A computed study of a helical binder against a phasin protein

Target: the phasin protein from Telluria group, a sequence that may be one domain of the full protein: MANPNMDGYWLAFSQAYFAADQERDYFEGLAKSSILEEDKIRFFQAALQLKGLVSQMESANAAAIDRFNKTSLKGPSDDTLATAKTLATAFAAKIAVTAKTQTAVTLTTKFLSEWTKLGAD

Starting binder, a minibinder of 89 residues: MSLEEEIEELKQEMLREVRKIQEEQREAQEEVRRMAEESGGGISEEELEEMLEEVSKKYTKKYMDLLRKYRRKVRKARKRHEEEEAAAQ

Structure prediction before any mutation:
Amino acid sequence: MANPNMDGYWLAFSQAYFAADQERDYFEGLAKSSILEEDKIRFFQAALQLKGLVSQMESANAAAIDRFNKTSLKGPSDDTLATAKTLATAFAAKIAVTAKTQTAVTLTTKFLSEWTKLGAD
Amino acid sequence: MSLEEEIEELKQEMLREVRKIQEEQREAQEEVRRMAEESGGGISEEELEEMLEEVSKKYTKKYMDLLRKYRRKVRKARKRHEEEEAAAQ
Repeated sequence: MANPNMDGYWLAFSQAYFAADQERDYFEGLAKSSILEEDKIRFFQAALQLKGLVSQMESANAAAIDRFNKTSLKGPSDDTLATAKTLATAFAAKIAVTAKTQTAVTLTTKFLSEWTKLGAD
Repeated sequence: MSLEEEIEELKQEMLREVRKIQEEQREAQEEVRRMAEESGGGISEEELEEMLEEVSKKYTKKYMDLLRKYRRKVRKARKRHEEEEAAAQ
């Protein structure tokens, strides 16, 4: 009972999800190693914001799966899958090289906004 | 094994578990629909929708738990690799 579009969706989402959590962990590590209190606070706050966004990504995934499953469990359309792959690949590539806290939060917020639109006609 | 290879294996393992959960959900939804058809109108459309929503909630929780499980596994794999790189220097 293979569903290749659903399989592709999960791989795309997990790529973005693990990348976002990796960035959260990166800032948490920077907070722990920073000497200046301003830097510790800035990095810790970014890590907390990303933790919340990662949690919101979990909810967005559940909502998308629910939409797909209500259509006989066939998964997303080819167009929706292509969009998901593009969004996830671009996000994972950008977030992996992002060291600025506000940029990482903005990228993740934008990704989440675009992800919530998948398959919502 | 490289970190990239390990993460890829973890993603494939996760996908296998997803497929099992999806099959269970399909079977649960089919059973709910069968019960509604066999009721001969004893289960309203509104009641059917509520039953299907309860199935959806159950399986939503299973998917979220699975994601968190594999997030932890990926994090551990990356930390292990970082420690091995640091020790090699």

Phasins are best known for coating the polyester storage granules of bacteria. Every structure and every binding outcome described here was computed; none was measured.

The site lies mostly on helices of the target. Its centre is greasy and aromatic, with W10, L11, F13, Y17 and F18, and around that sit acidic residues, D7, D21, D25, E58 and D66. N69, K70 and K74 lie towards one end, and M1 and A2 add a short loop. The binder met this surface with two helices. From helix 1, its L15 packed on the target's D7 and L11, its V18 on W10, and its R19 formed a salt bridge with D7. From helix 2, its Y63 and L67 covered W10, while R68, R71 and R75 faced the target's acids. Each variant below was compared with the best design so far, called the reference.

1. Status of R71F, a mutation in the binder's helix 2: predicted affinity strongly diminished versus the reference. R71 had hydrogen-bonded to the target's Y17, packed on Y17 and D21, and formed a salt bridge with E58. With F71 the computation settled on no reliable placement, so no new contacts can be read. Phenylalanine could still have met Y17, but it has no charge to offer E58, which probably contributed to the loss. The reference stayed as it was.

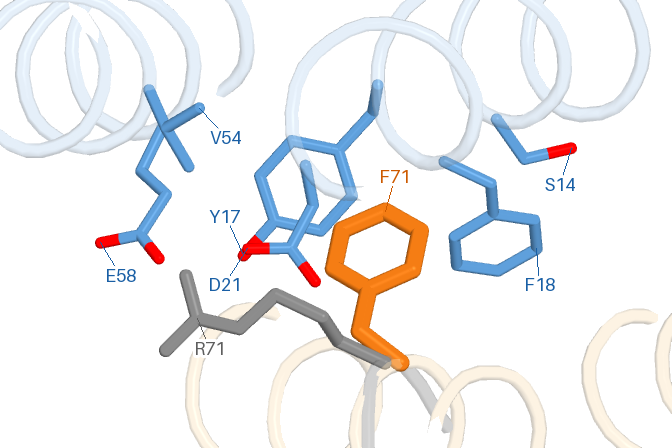
Close-up of R71F laid onto the earlier design's pose, with the old side chain in gray, the new one in orange and the target's S14, Y17, F18, D21, V54 and E58 in blue. Each close-up shows one of several predicted models, with close polar atoms joined by dashes; the description keeps to bonds found in a majority of the models.

2. The next variant joined two helix 1 mutations, R19M/Q25L, and its predicted affinity class was badly compromised. R19 had paired with the target's D7, and Q25 had hydrogen-bonded to N69. M19 packed on L11 instead, and L25 found no lasting partner. The whole pose moved: the binder's V18 lost W10, S56 lost D66, and I7 and M14 now packed on F18. Two polar side chains had become greasy ones beside polar partners, a likely cause, though the pair cannot be separated here. The reference was kept.

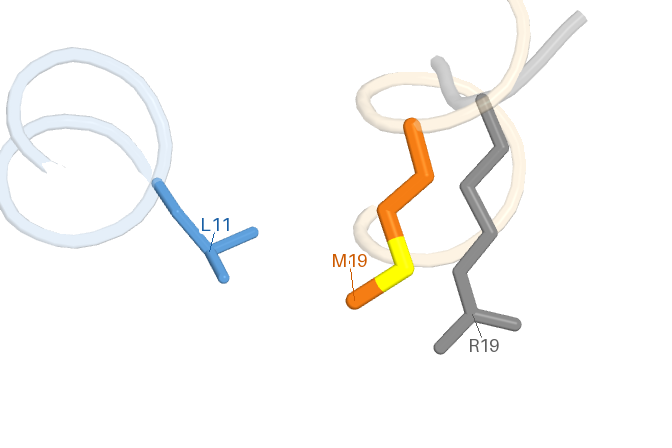
Close-up of R19M, with the old binder laid onto the new pose and the target's L11 drawn.

3. The Q25H/R26W variant's grip on the target was predicted to be tighter than before. Both mutations sit side by side on helix 1. H25 kept the hydrogen bond to the target's N69 that Q25 had made. R26 had only grazed M1, whereas W26 hydrogen-bonded to N69 and packed on K74. On helix 2, the binder's L67 also reached E58 and its Y70 reached F18. The broad tryptophan probably helped by covering surface that the arginine had left open, but the two changes came together and the credit is shared. This design became the reference.

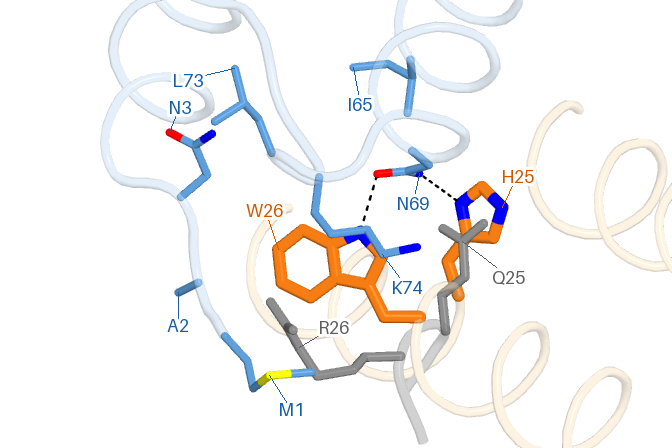
Close-up of Q25H/R26W, with the target's M1, A2, N3, I65, N69, L73 and K74 drawn.

4. With E30K/R33Q introduced further along helix 1, the predicted verdict for binding was no real change. Neither E30 nor its replacement K30 held any steady contact with the target. R33 had sat close to the target's K74, like charge near like charge, and Q33 removed that repulsion without making a contact of its own. The relief was apparently worth little, perhaps because nothing attractive took its place. The reference carried on without these mutations.

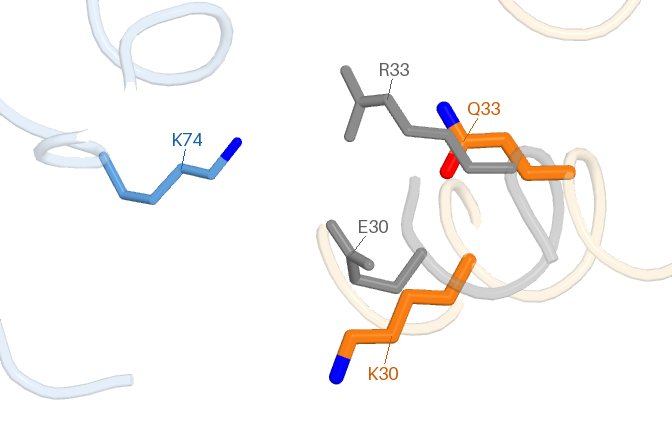
Close-up of E30K/R33Q, with the target's K74 drawn.

5. Carrying R75I on helix 2, the complex was predicted to be about as stable as the reference. R75 had formed a salt bridge with the target's D21 but also lay near the positive R24. I75 gave up both and packed on D25, while the binder's H25 gained packing on N69. One reading is that losing an attraction and a repulsion together roughly balanced out. The arginine stayed in the reference.

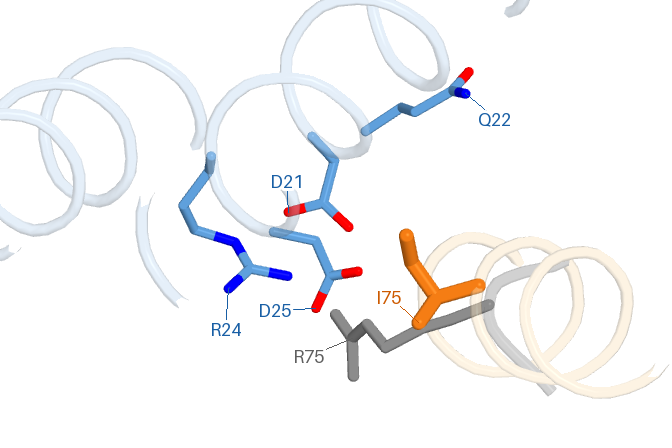
Close-up of R75I, with the target's D21, Q22, R24 and D25 drawn.

6. Consider R19T/E30V, both on helix 1. Relative to the reference, the predicted affinity of this binder was greatly lowered. R19 had held its salt bridge with the target's D7, and E30 had touched nothing steadily. No dependable pose emerged, so the new contacts are unknown. Threonine is short and uncharged and cannot replace the pairing with D7, which is the likelier source of trouble, although V30 was present too and cannot be cleared. The reference did not change.

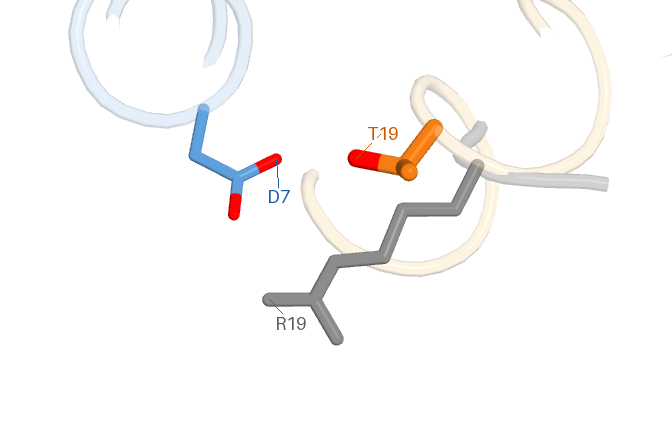
Close-up of R19T laid onto the earlier design's pose, with the target's D7 drawn.

7. Status of Y63V, in the middle of helix 2: predicted affinity much diminished versus the reference. Y63 had packed on the target's W10 and I65. V63 still touched W10 but lost I65, and the pose shifted around it. On helix 1, the binder's L15 let go of D7 and W10, and V18 let go of W10, while I7 and M14 moved onto F18. Valine is much smaller than tyrosine and has no ring, so it probably left the target's tryptophan poorly covered. The tyrosine was retained.

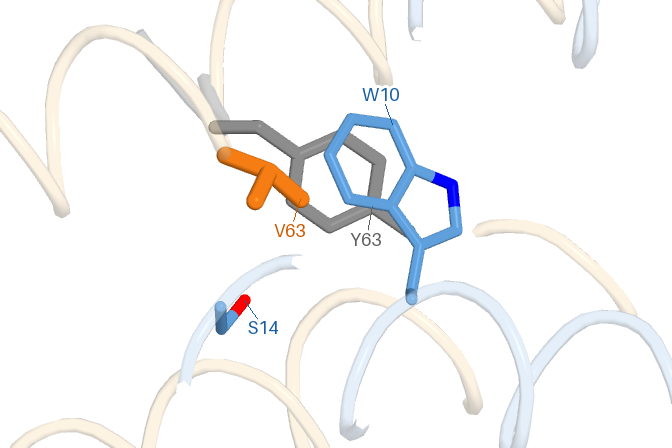
Close-up of Y63V, with the old binder laid onto the new pose and the target's W10 and S14 drawn.

8. For V18T/S56R, one mutation on each helix, the predicted affinity class was essentially unaltered. T18 packed on the target's W10 just as V18 had. S56 had hydrogen-bonded to D66, and R56 replaced that with packing and a salt bridge to the same residue. The binder's E23 gained a hydrogen bond to the backbone of M1. A new salt bridge might have been expected to help; perhaps it merely stood in for the hydrogen bond it displaced. The reference was left alone.

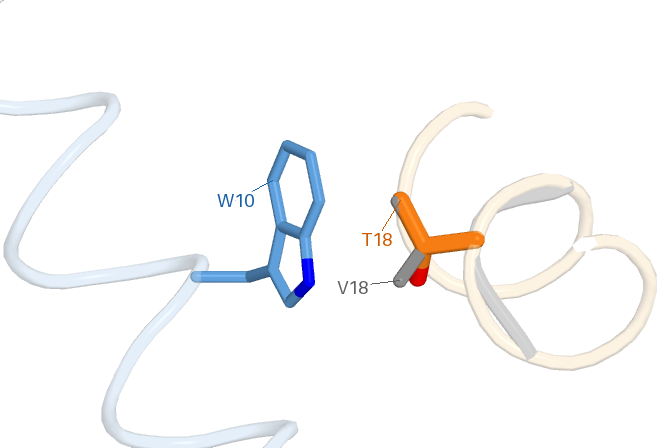
Close-up of V18T, with the target's W10 drawn.

9. The R71P/R75F variant, with both mutations on helix 2, was predicted to grip the target far more loosely than before. P71 still packed on the target's Y17 and D21, but the hydrogen bond to Y17, the packing on V54 and the salt bridge with E58 were gone. F75 packed on D25 in place of R75's salt bridge with D21. Proline fits poorly inside a helix, so P71 is the stronger suspect, all the more because I75 had been tolerated alone. F75 was never tested by itself. The reference held.

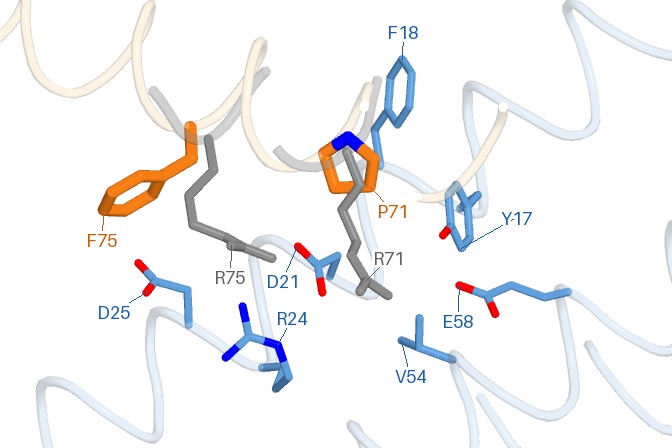
Close-up of R71P/R75F, with the target's Y17, F18, D21, R24, D25, V54 and E58 drawn.

10. With R68Q introduced on helix 2, the predicted verdict for binding was improvement. R68 had packed on the target's E58 and formed a salt bridge with it. Q68 kept the packing and exchanged the salt bridge for a hydrogen bond. Elsewhere, the binder's Q22 gained a hydrogen bond to W10, and H25 gained both a hydrogen bond and packing on D66, while Y70 lost F18. Since the binder's R71 also paired with E58, a second arginine there may have been dispensable. This design became the new reference.

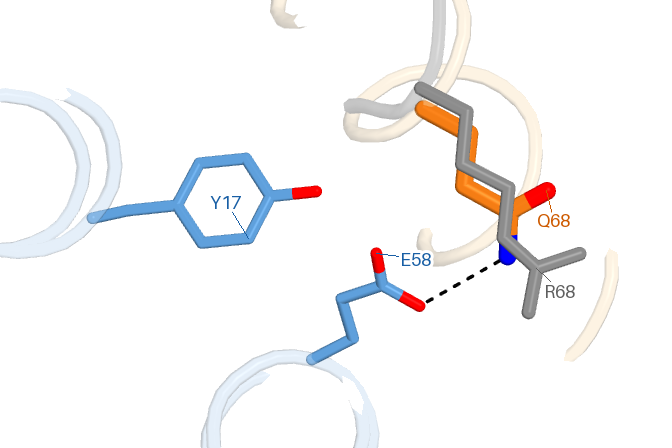
Close-up of R68Q, with the target's Y17 and E58 drawn.

11. Carrying S56N/T60N, two mutations one turn apart on helix 2, the complex was predicted to be less stable than the reference. S56 had hydrogen-bonded to the target's D66 and K70, whereas N56 hardly met D66. N60 kept T60's packing on A62 and added a hydrogen bond to D66. On helix 1, the binder's K11 lost L11, and its Q22 lost both M6 and W10. The bulkier asparagine may have suited the spot at 56 less well than serine, but the pair leaves the blame undivided. The reference was unchanged.

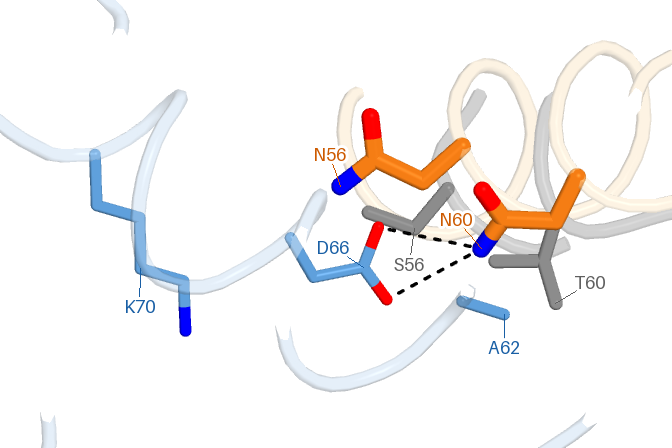
Close-up of S56N/T60N, with the target's A62, D66 and K70 drawn.

12. Consider E37A/T60N. Relative to the reference, the predicted affinity of this binder was lowered. Residue 37 touched nothing steadily as glutamate or as alanine. N60 again packed on the target's A62 and hydrogen-bonded to D66, but the binder's H25 lost its own hydrogen bond to D66, and Q22 lost M6 and W10. N60 may have competed with H25 for the same acid, so that its gain was paid for elsewhere. That points to position 60 without proving it. The reference remained.

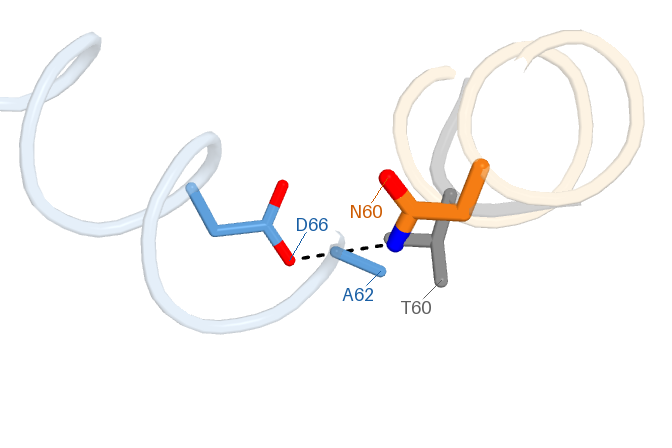
Close-up of T60N, with the target's A62 and D66 drawn.

13. Status of R19L, alone on helix 1: predicted affinity severely diminished versus the reference. R19 had packed on the target's A2 and held the salt bridge with D7. With L19 no trustworthy placement was found, so its contacts cannot be described. Leucine has bulk but no charge, and the lost pairing with D7 is the simplest explanation. Here no second mutation clouded the result, as had happened with M19 and T19. The reference kept its arginine.

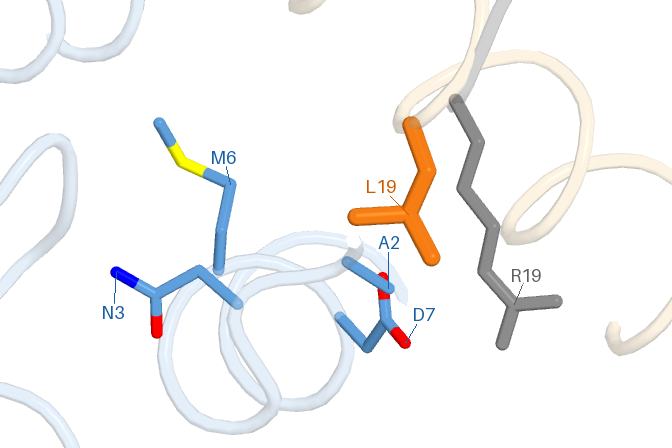
Close-up of R19L laid onto the earlier design's pose, with the target's A2, N3, M6 and D7 drawn.

14. The predicted affinity class for W26R, which put back the starting residue on helix 1, was heavily compromised. W26 had hydrogen-bonded to the target's N69 and packed on N69 and K74. The computation gave no clear pose for R26. Arginine brings a positive charge towards the positive K74, a plausible part of the cost. Yet the starting design had carried this same arginine and still found its site, so the size of the fall is not fully explained. The tryptophan stayed.

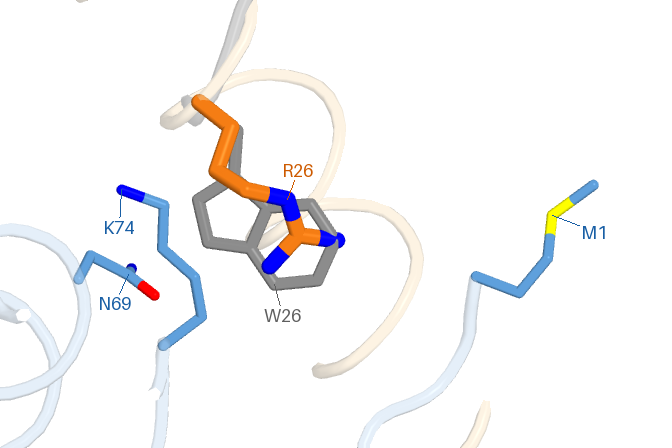
Close-up of W26R laid onto the earlier design's pose, with the target's M1, N69 and K74 drawn.

15. The Q22V/R78K variant, with one mutation on each helix, was predicted to hold the target much more loosely than before. The binder's Q22 had packed on the target's M6 and hydrogen-bonded to W10. The binder's R78 had packed on and hydrogen-bonded to the target's own Q22. Neither new residue could be placed with any assurance. Valine cannot form a side-chain hydrogen bond, while lysine keeps arginine's charge, so V22 looks the more suspect, but nothing here separates them. The reference stood.

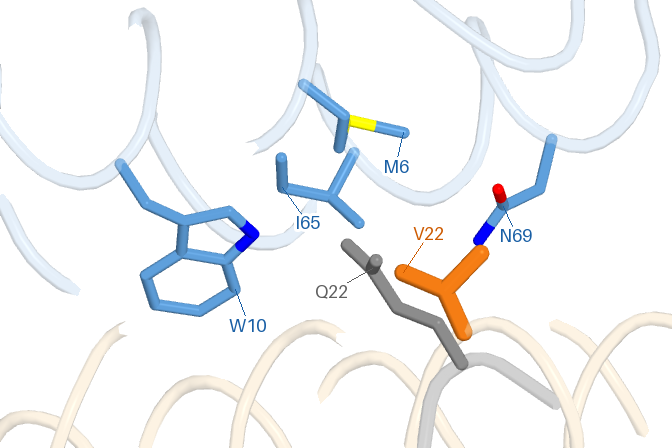
Close-up of Q22V laid onto the earlier design's pose, with the target's M6, W10, I65 and N69 drawn.

16. With S56N introduced alone on helix 2, the predicted verdict for binding was impairment. S56's hydrogen bonds to the target's D66 and K70 disappeared, and N56 only skimmed D66. The binder's H25 also lost D66, and its Q22 lost the hydrogen bond to W10. New packing of L67 on N61 and Y70 on F18 did not make up for this. Asparagine is polar, like serine, so its larger size may be what mattered. The reference kept its serine.

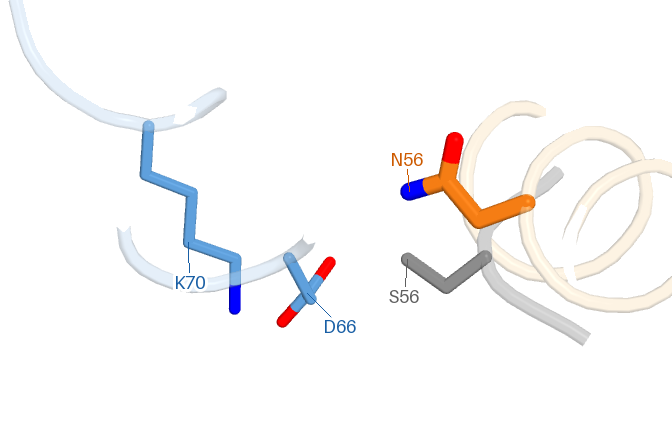
Close-up of S56N, with the target's D66 and K70 drawn.

17. Carrying E23R/E30G on helix 1, the complex was predicted to be far less stable than the reference. The contacts offer little explanation: E23 had only brushed the target's M1, E30 had touched nothing, and no firm pose was obtained for the variant. Glycine tends to loosen a helix, so the damage may have come from within the binder, though R23 could equally be involved. Neither mutation was carried forward.

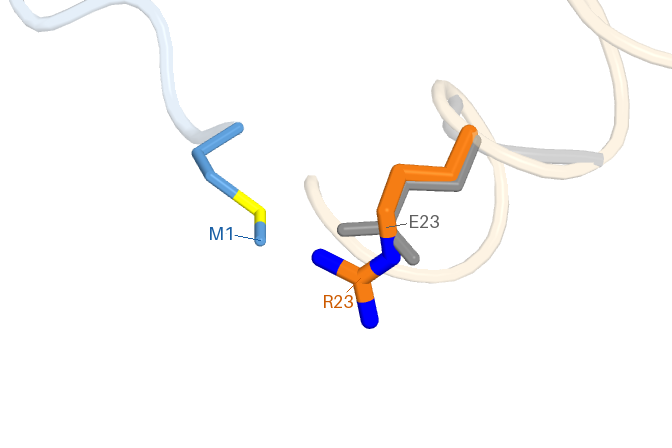
Close-up of E23R laid onto the earlier design's pose, with the target's M1 drawn.

18. Consider Q22G/W26R, both on helix 1. Relative to the reference, the predicted affinity of this binder was drastically lowered. G22 lost the binder's contacts with the target's M6 and W10 and barely met D7. R26 formed a salt bridge with D7, but the pose had shifted, and the binder's R19 lost its own salt bridge with that residue. L15 left D7 as well, and K11 left L11. The new charge pair seems to have replaced an old one rather than added to it. W26R had already been costly alone, so the share due to G22 is unknown. The reference was kept.

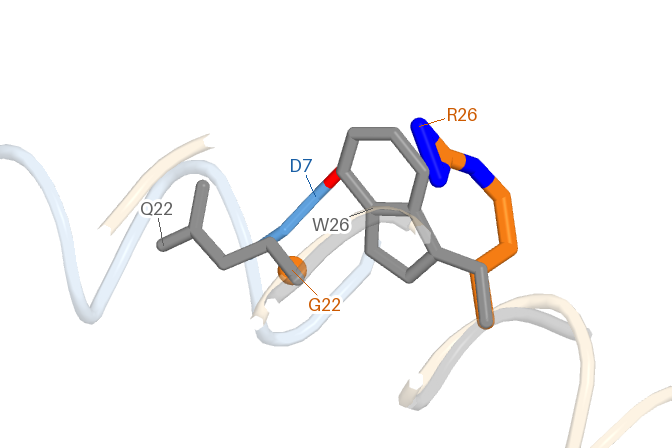
Close-up of Q22G/W26R, with the old binder laid onto the new pose and the target's D7 drawn.

19. Status of Y63V, now tried on the newer reference: predicted affinity again much diminished. Y63 had packed on the target's W10 and I65 and hydrogen-bonded to N69. V63 kept only W10. The pose shifted once more: on helix 1, the binder's K11 lost L11, L15 lost D7 and Q22 lost M6, while M14 moved onto S14 and F18. Valine lacks both the ring and the hydroxyl of tyrosine, which fits the loss on either background. The reference kept Y63.

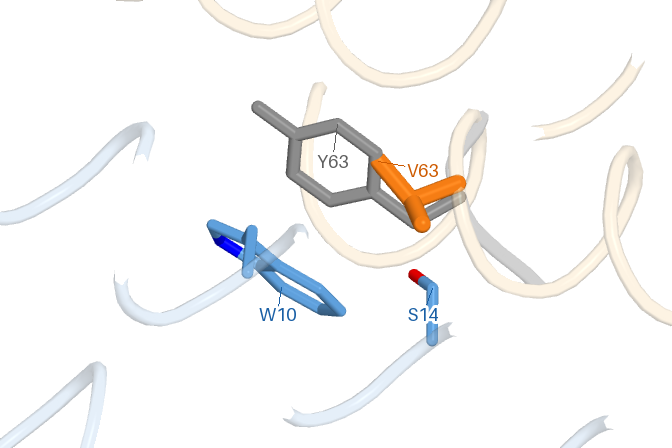
Close-up of Y63V, with the old binder laid onto the new pose and the target's W10 and S14 drawn.

The best design overall was therefore the one reached with R68Q, which differs from the start by Q25H, R26W and R68Q and is predicted to bind better than it did.

Final binder: MSLEEEIEELKQEMLREVRKIQEEHWEAQEEVRRMAEESGGGISEEELEEMLEEVSKKYTKKYMDLLQKYRRKVRKARKRHEEEEAAAQ

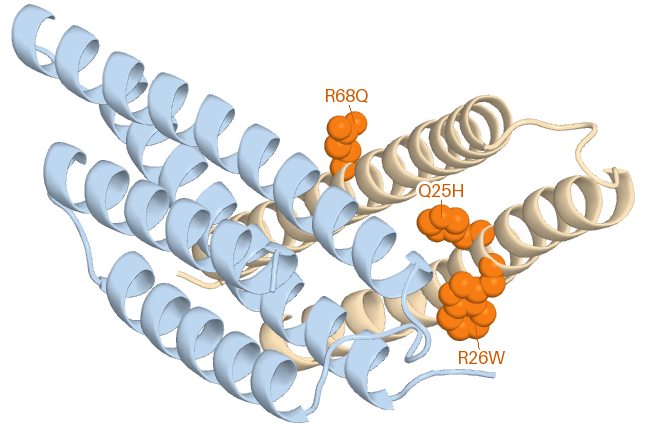
The whole final complex, with the target in pale blue, the binder in pale orange and the side chains that differ from the start shown as orange spheres.

What this target wants from a binder, as far as the predictions go, is a greasy and aromatic core framed by a few well-placed polar and charged contacts. Y63 is central to the core. Valine failed there on two backgrounds, which favors a large aromatic side chain against the target's W10 and I65. L15, V18 and L67 pack beside it, and threonine at 18 appeared acceptable alongside S56R.

Two arginines are favored strongly. R19 faces the target's D7, and leucine alone, or methionine or threonine in company, went with a large predicted loss. R71 serves Y17, D21 and E58 together, and neither phenylalanine nor, in a pair, proline was tolerated. Charge is not needed everywhere, however. Glutamine was preferred to arginine at 68, opposite E58, and isoleucine did about as well as arginine at 75, despite losing the salt bridge with D21.

Near the target's N69 and K74, the predictions favor tryptophan at 26 over arginine. Histidine at 25 makes good contacts with N69 and D66, but its own contribution was never isolated. Small serine at 56 is preferred to asparagine, while arginine there was neutral alongside V18T. Asparagine at 60 is best avoided, with some doubt, since it was tried only in pairs.

Positions 22, 23, 30 and 78 remain open, because their costly changes always came with another mutation. The safest course the predictions support is to keep Y63, R19, R71 and W26, avoid shrinking the aromatic core or removing those two arginines, and judge any new charge by the contacts it displaces as well as those it makes.